Nanobody substitutions against a LuxR family regulator

This site asks a binder to cover hydrophobic helix surfaces while also accommodating the charged side chains and exposed backbone around them. The target is a regulatory LuxR family protein from Actinomycetes, possibly a single domain of it. All structures and outcomes here are model predictions, untested by experiment.

Target: MTEREREVLSLIARGLSNKEICDHLHVGHGTVKTHIGHLLAKLHARDRAQLVIAAYESNLVQPRRRFGTLPAE

Starting nanobody: QVQLVESGGGLVQAGGSLRLSCTASGYTSSISVMAWYRQAPGKERELVAAILKGGRTIYADSVKGRFTISRDNTKNTVSLQMDSLKPEDTAVYYCNALLSDDDAYDDNNFWGQGTQVTVSS

Predicted starting complex, target first:
Amino acid sequence: MTEREREVLSLIARGLSNKEICDHLHVGHGTVKTHIGHLLAKLHARDRAQLVIAAYESNLVQPRRRFGTLPAE
Amino acid sequence: QVQLVESGGGLVQAGGSLRLSCTASGYTSSISVMAWYRQAPGKERELVAAILKGGRTIYADSVKGRFTISRDNTKNTVSLQMDSLKPEDTAVYYCNALLSDDDAYDDNNFWGQGTQVTVSS
């Protein structure tokens, strides 16, 4: 997953629309749709809701990332 | 179309508790995620908690252990129990629903009007 794809995924998880993502990243709608298509394929997601789920499960939208340890263990 | 109605916001002292509720109506069978987001003045909107159709929950790190999201399938209601509230939890809280059967790249999010939560010292 590329750096730009991670940026798009995190914005999707924050609830931004495609138009808002375009404005945030200073790119066109075609570029955003291409990134979404790649995310759907790479994450085996059927729709935008599955992308939001994937973002939170991977901690992409958390203040910090933790590796190797779950907090509740 | 899905309509969302929030309730339960208000003013509370730090350390206190509030319970937010959001009732979904309309075409609710397509909802795959229900969530609470919040937006404080001058800040970006952020996820607080989400509950998936299968019952799995997701929490922002800033609220883990203090907030609990739950659902009542009989009333199409999702609730957010907020305990140990802090002044930094002050924000407008929005209920959100994501539909699973929308393959278009258009918006498939539905939002409530928001409910103010104010935590004072």

Numbering is sequential along each chain and follows no antibody scheme. Each step modifies the best design so far and is compared with it. Substitutions are always in the binder, and carry forward only where stated.

Step 1 changes Y to H at position 105, D to Y at 107 and N to R at 109, all in CDR3, for a predicted loss. Originally Y105 lies against target K33 and I36, with its backbone hydrogen-bonded to target N18, while D107 touches target S17. The variant has no reliable placement, so its contacts cannot explain the loss.

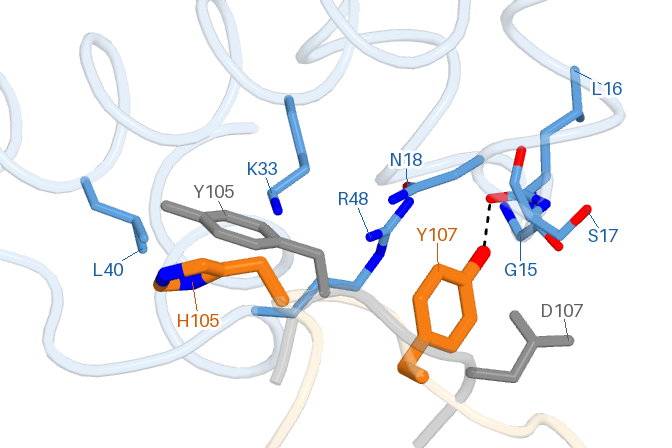
Y to H at 105 and D to Y at 107 near target S17, N18 and K33, with old side chains gray, new ones orange and target residues blue. Each close-up shows one of several predicted models, with close polar atoms joined by dashes; the text counts only contacts that most of the models share.

Step 2, L to R at position 99 and Y to E at 105, is predicted to be tolerated, with no gain. E105 trades the tyrosine's contacts for a salt bridge to target K33, and R99 only grazes target D47. The binder shifts, and its A104 and D106 take up hydrogen bonding to target N18, which may compensate.

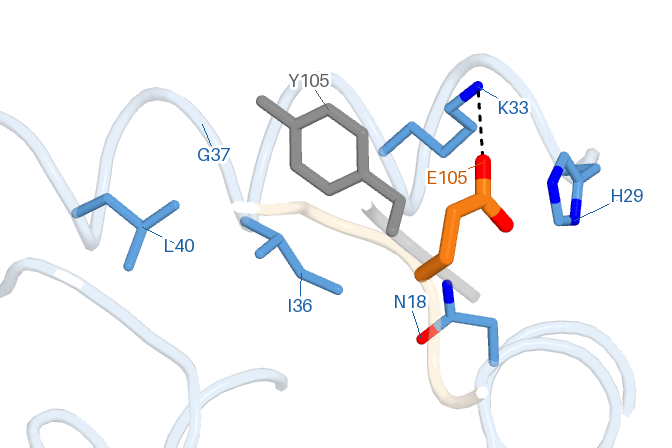
Y to E at 105 near target N18, K33 and I36.

Step 3 makes L to Y at position 99 and D to N at 101, leaving predicted binding about level. The old CDR3 residues merely brush target A49 and D47, and the new ones make no lasting contact, so little seems to be at stake.

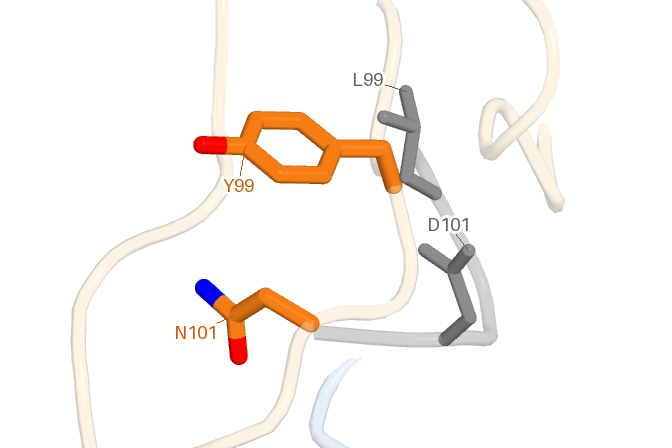
L to Y at 99 and D to N at 101, with no target residue near enough to draw.

Step 4, I to T at position 58 and D to T at 101, is also predicted to be neutral. In CDR2, the smaller threonine still rests on target Y56. The backbone of T101 gains a hydrogen bond to target D47, without net benefit.

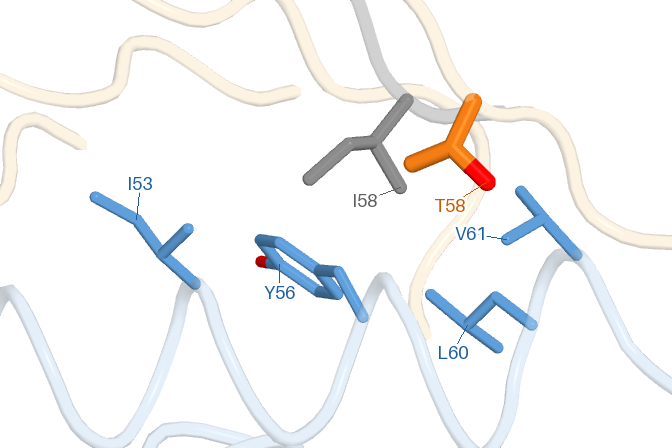
I to T at 58 near target I53 and Y56.

Step 5 changes S to R at position 32 and N to Q at 109, and the result is expected to be a stronger binder. In CDR1, a serine that skims target A49 becomes an arginine salt-bridged to target D47. Glutamine, one methylene longer than asparagine, turns a marginal contact into a hydrogen bond with the backbone of target G15. Either could explain the gain, and both carry forward.

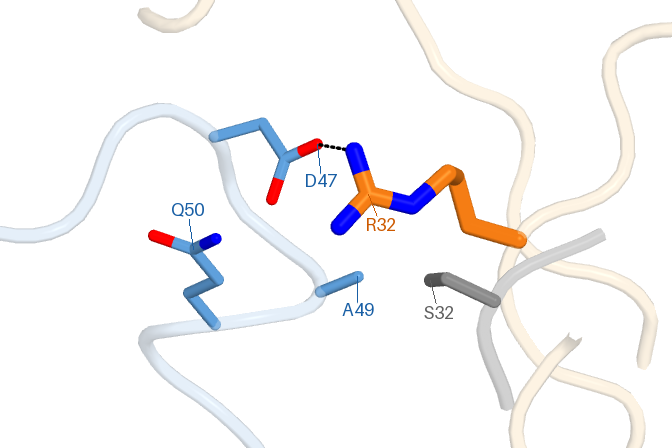
S to R at 32 near target D47, A49 and Q50.

Step 6, V to I at position 33 and Y to F at 105, brings no appreciable predicted change. In CDR1, isoleucine extends the contact with target A49 to V52 and I53. F105 keeps target N18 and K33 but loses I36 and G37, so the effects may cancel.

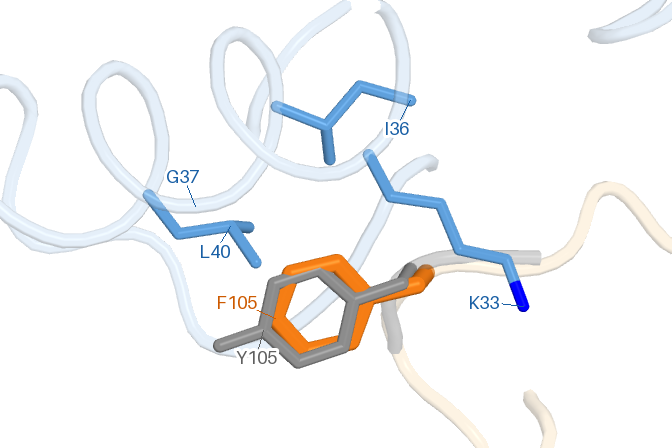
Y to F at 105 near target K33, I36 and G37.

Step 7 pairs L to I at position 98 with Y to L at 105, and is predicted to make little difference. In CDR3, I98 keeps target A49 but leaves R48. L105 retains the tyrosine's contacts except target G37, and binder D107 now also rests against target N18.

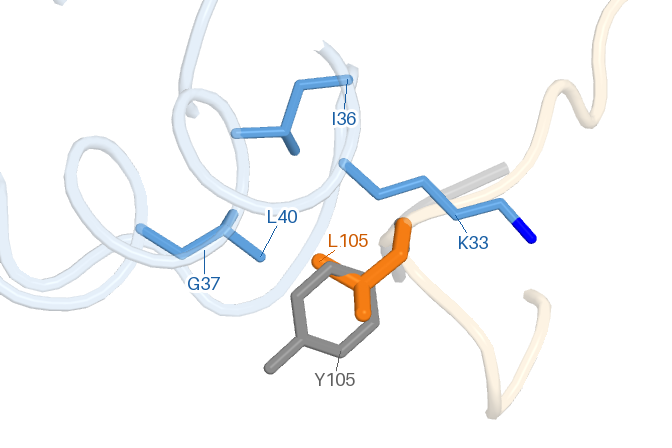
Y to L at 105 near target K33, I36 and G37.

Step 8 combines R to A at position 32, R to F at 56 and Y to L at 105, and is predicted to be damaging. The arginines' salt bridges to target D47 and E57 can no longer form. Removing both together may be responsible, but the modelled complex is too uncertain to tell.

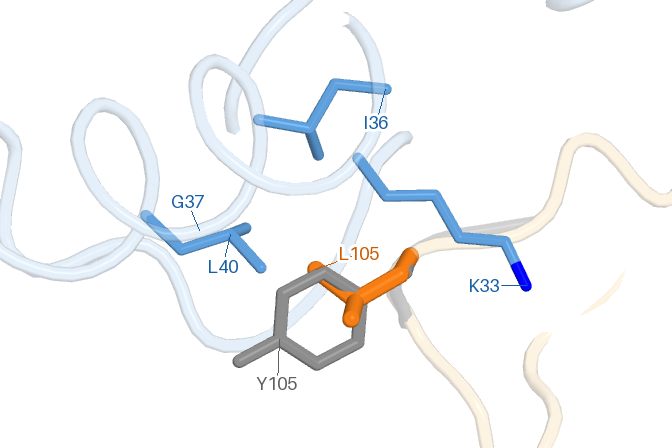
Y to L at 105 near target K33, I36 and L40.

Step 9 makes Y to L at position 105 alone, with predicted binding essentially unchanged. Leucine covers target K33 and I36 and preserves the backbone hydrogen bond to N18. The aromatic ring thus appears dispensable, which points to the arginine replacements in step 8.

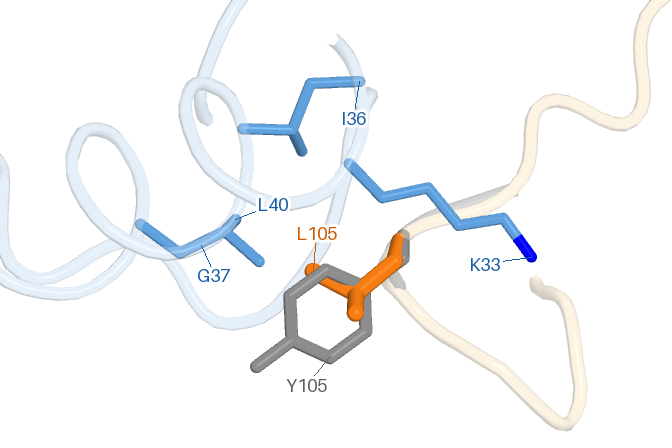
Y to L at 105 beside target K33, I36, G37 and L40.

Step 10, A to G at position 104, Y to F at 105 and Q to N at 109, gives a predicted loss. G104 gives up contact with target D47, F105 keeps its packing but lacks the hydrogen bond to target N18, and the shorter N109 no longer bonds to target G15. Glycine may also loosen CDR3, though no single cause is isolated.

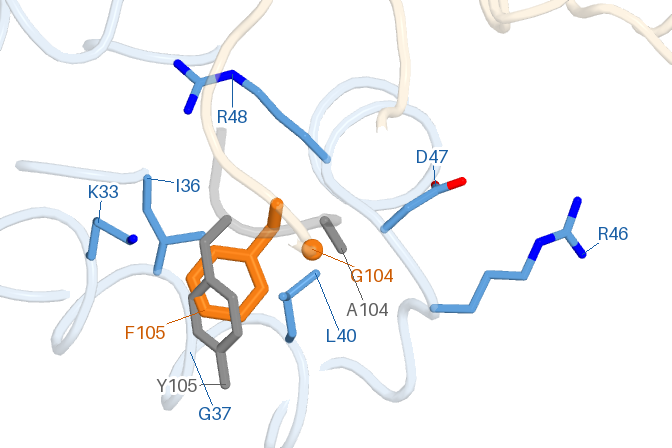
Y to F at 105 and A to G at 104 near target K33, I36 and D47.

Step 11 makes V to L at position 33 and Y to L at 105, for a predicted gain. L33 sits on target A49 as valine does, L105 behaves as in step 9, and binder D107 adds packing against target N18. Since L105 alone is neutral, L33 probably makes the difference, though its contacts do not show how. Both carry forward.

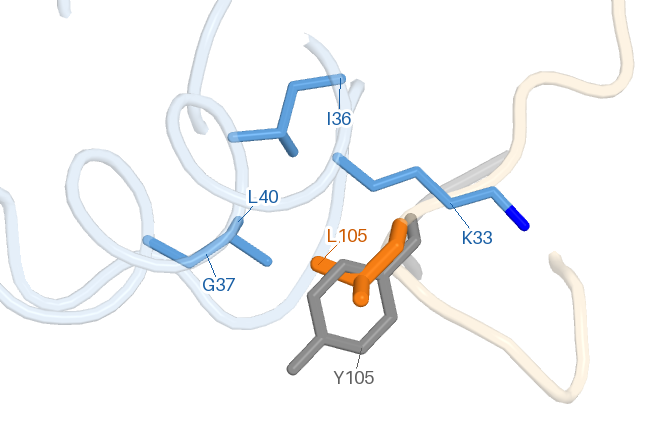
Y to L at 105 alongside target K33 and I36.

With R to E at position 56 and D to Q at 107, step 12 is expected to be a weaker binder. Glutamate replaces the CDR2 salt bridge to target E57 with a like charge that could repel it. D107 lies against target S17, N18 and R48 and hydrogen-bonds to the N18 backbone. Neither replacement holds a lasting contact.

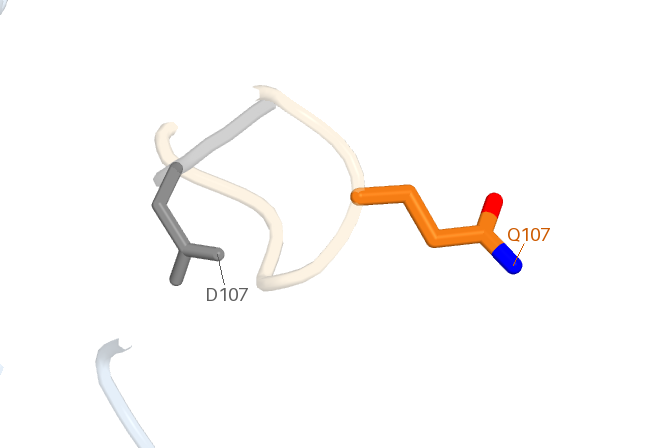
D to Q at 107, with the old binder overlaid on the new pose and no target residue near enough to draw.

Step 13 changes R to W at position 32, L to I at 105 and D to N at 107, and the predicted loss is large. W32 exchanges the salt bridge for a hydrogen bond to target D47 and packing on D47 and A49, while I105 keeps leucine's contacts. N107 only brushes target R48. Losing the aspartate's contacts is a plausible cause, but tryptophan's bulk or isoleucine's branching may contribute.

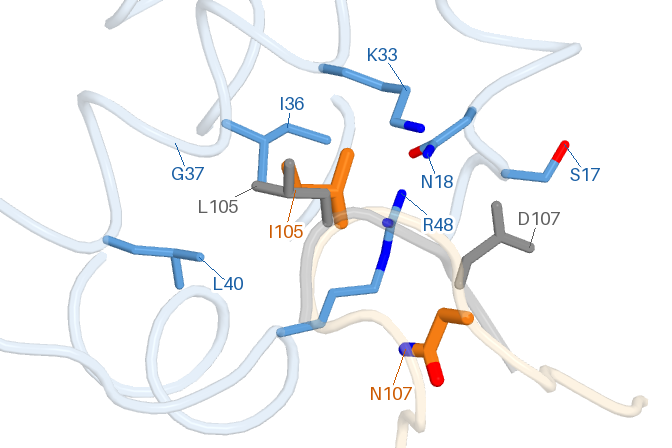
L to I at 105 and D to N at 107 near target S17, N18, K33 and R48.

Step 14, D to Y at position 107 alone, is predicted to be damaging. Tyrosine touches target R48 but loses S17 and N18. A short carboxylate probably suits this spot because it can accept a backbone hydrogen bond beside a positive arginine, consistent with steps 1, 12 and 13.

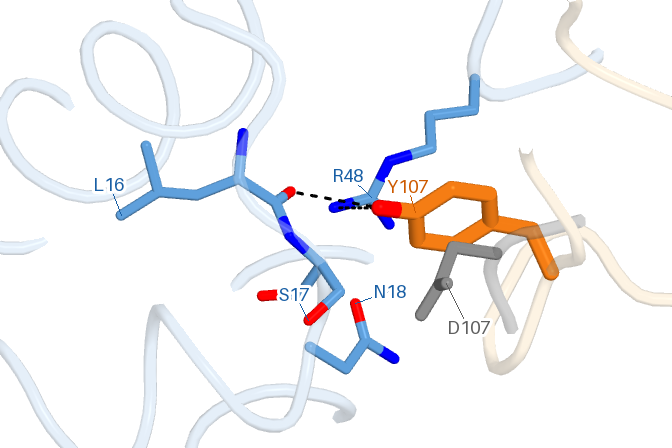
D to Y at 107 near target S17, N18 and R48.

Step 15 changes R to Y at position 56, and is expected to give a much stronger binder. In place of the salt bridge, the tyrosine hydrogen-bonds to target E57 and packs against both E57 and I53. It likely succeeds by covering hydrophobic surface while still offering the carboxylate a donor, which the phenylalanine and glutamate tried earlier cannot do. The substitution carries forward.

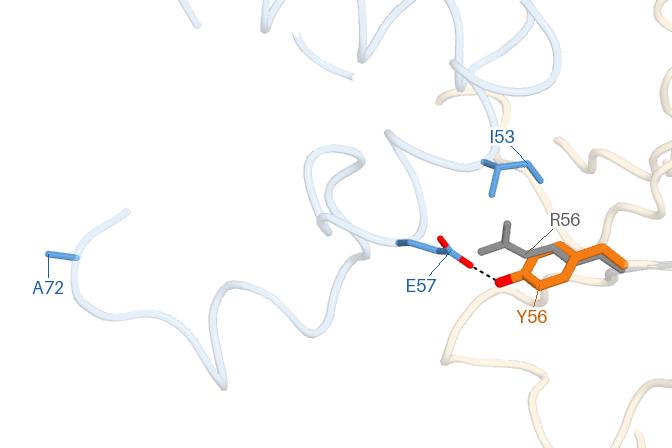
R to Y at 56 near target I53, E57 and A72.

Step 16, L to I at position 52 in CDR2, produces a predicted loss. Both isomers lie against target I53, so the contacts leave this unexplained. Branching nearer the backbone may fit less well.

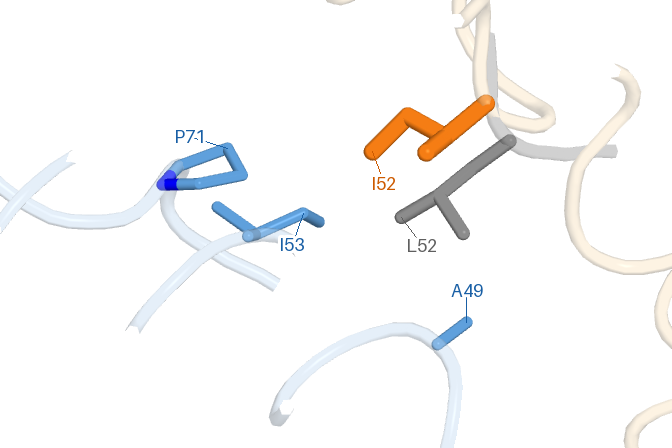
L to I at 52 near target A49, I53 and P71.

Step 17 combines R to L at position 32, L to I at 98 and D to S at 101, and is predicted to be advantageous. L32 packs against target D47 in place of the salt bridge, I98 keeps target R48 and A49, and position 101 stays free of lasting contact. The gain cannot be assigned to one substitution, but that salt bridge appears unnecessary. All three are kept.

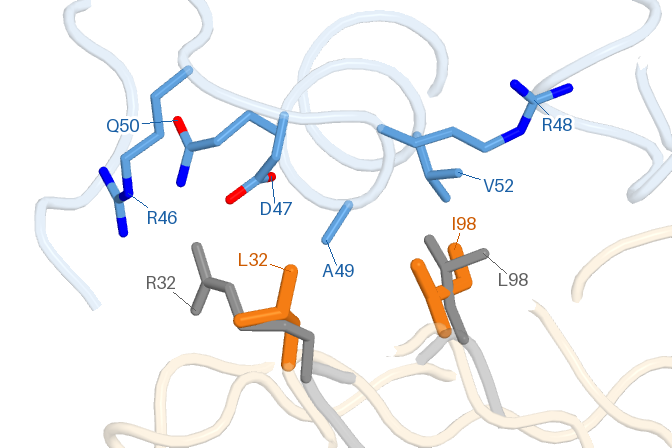
R to L at 32 and L to I at 98 near target D47, R48 and A49.

The design from step 17 is the best overall, with a confidently modelled interface, and is expected to be a much stronger binder than the starting nanobody.

Final nanobody: QVQLVESGGGLVQAGGSLRLSCTASGYTSSILLMAWYRQAPGKERELVAAILKGGYTIYADSVKGRFTISRDNTKNTVSLQMDSLKPEDTAVYYCNAILSSDDALDDNQFWGQGTQVTVSS

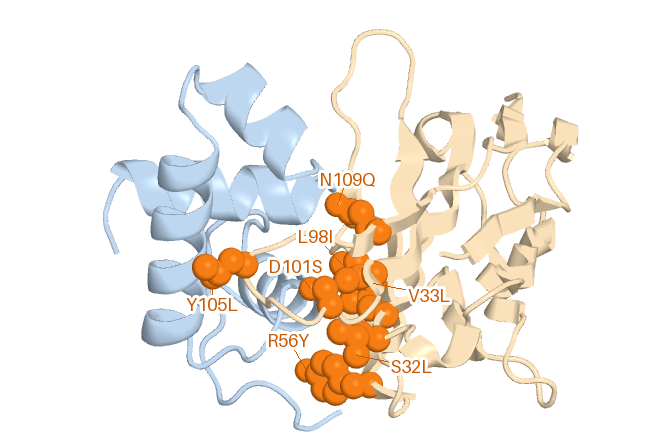
The final complex, with the target pale blue, the binder pale orange and side chains that differ from the start as orange spheres.

For this target, the predictions favor hydrophobic cover of the helix bearing A49, I53 and Y56, supplied by binder L33, L52, I58 and I98, with leucine or isomers of it needing care at each position. Tyrosine at binder position 56 is the clearest gain, combining packing with a hydrogen bond to target E57. Leucine suits position 32 beside target D47, and suffices at 105 against target K33 and I36.

Along the target's polar loop, the predictions favor aspartate at binder position 107 and hydrogen bonds to target N18 and G15, the latter within reach of glutamine at 109. Binder framework residues Y37, E44 and R45 hold target A13 to G15, and binder D103 and D106 pair with target K33, though none of these is varied. Binder positions 99 and 101 appear permissive. The changes to avoid are replacing D107, putting isoleucine at 52 and, less certainly, placing an acid at 56 or removing the polar groups at 32 and 56 together.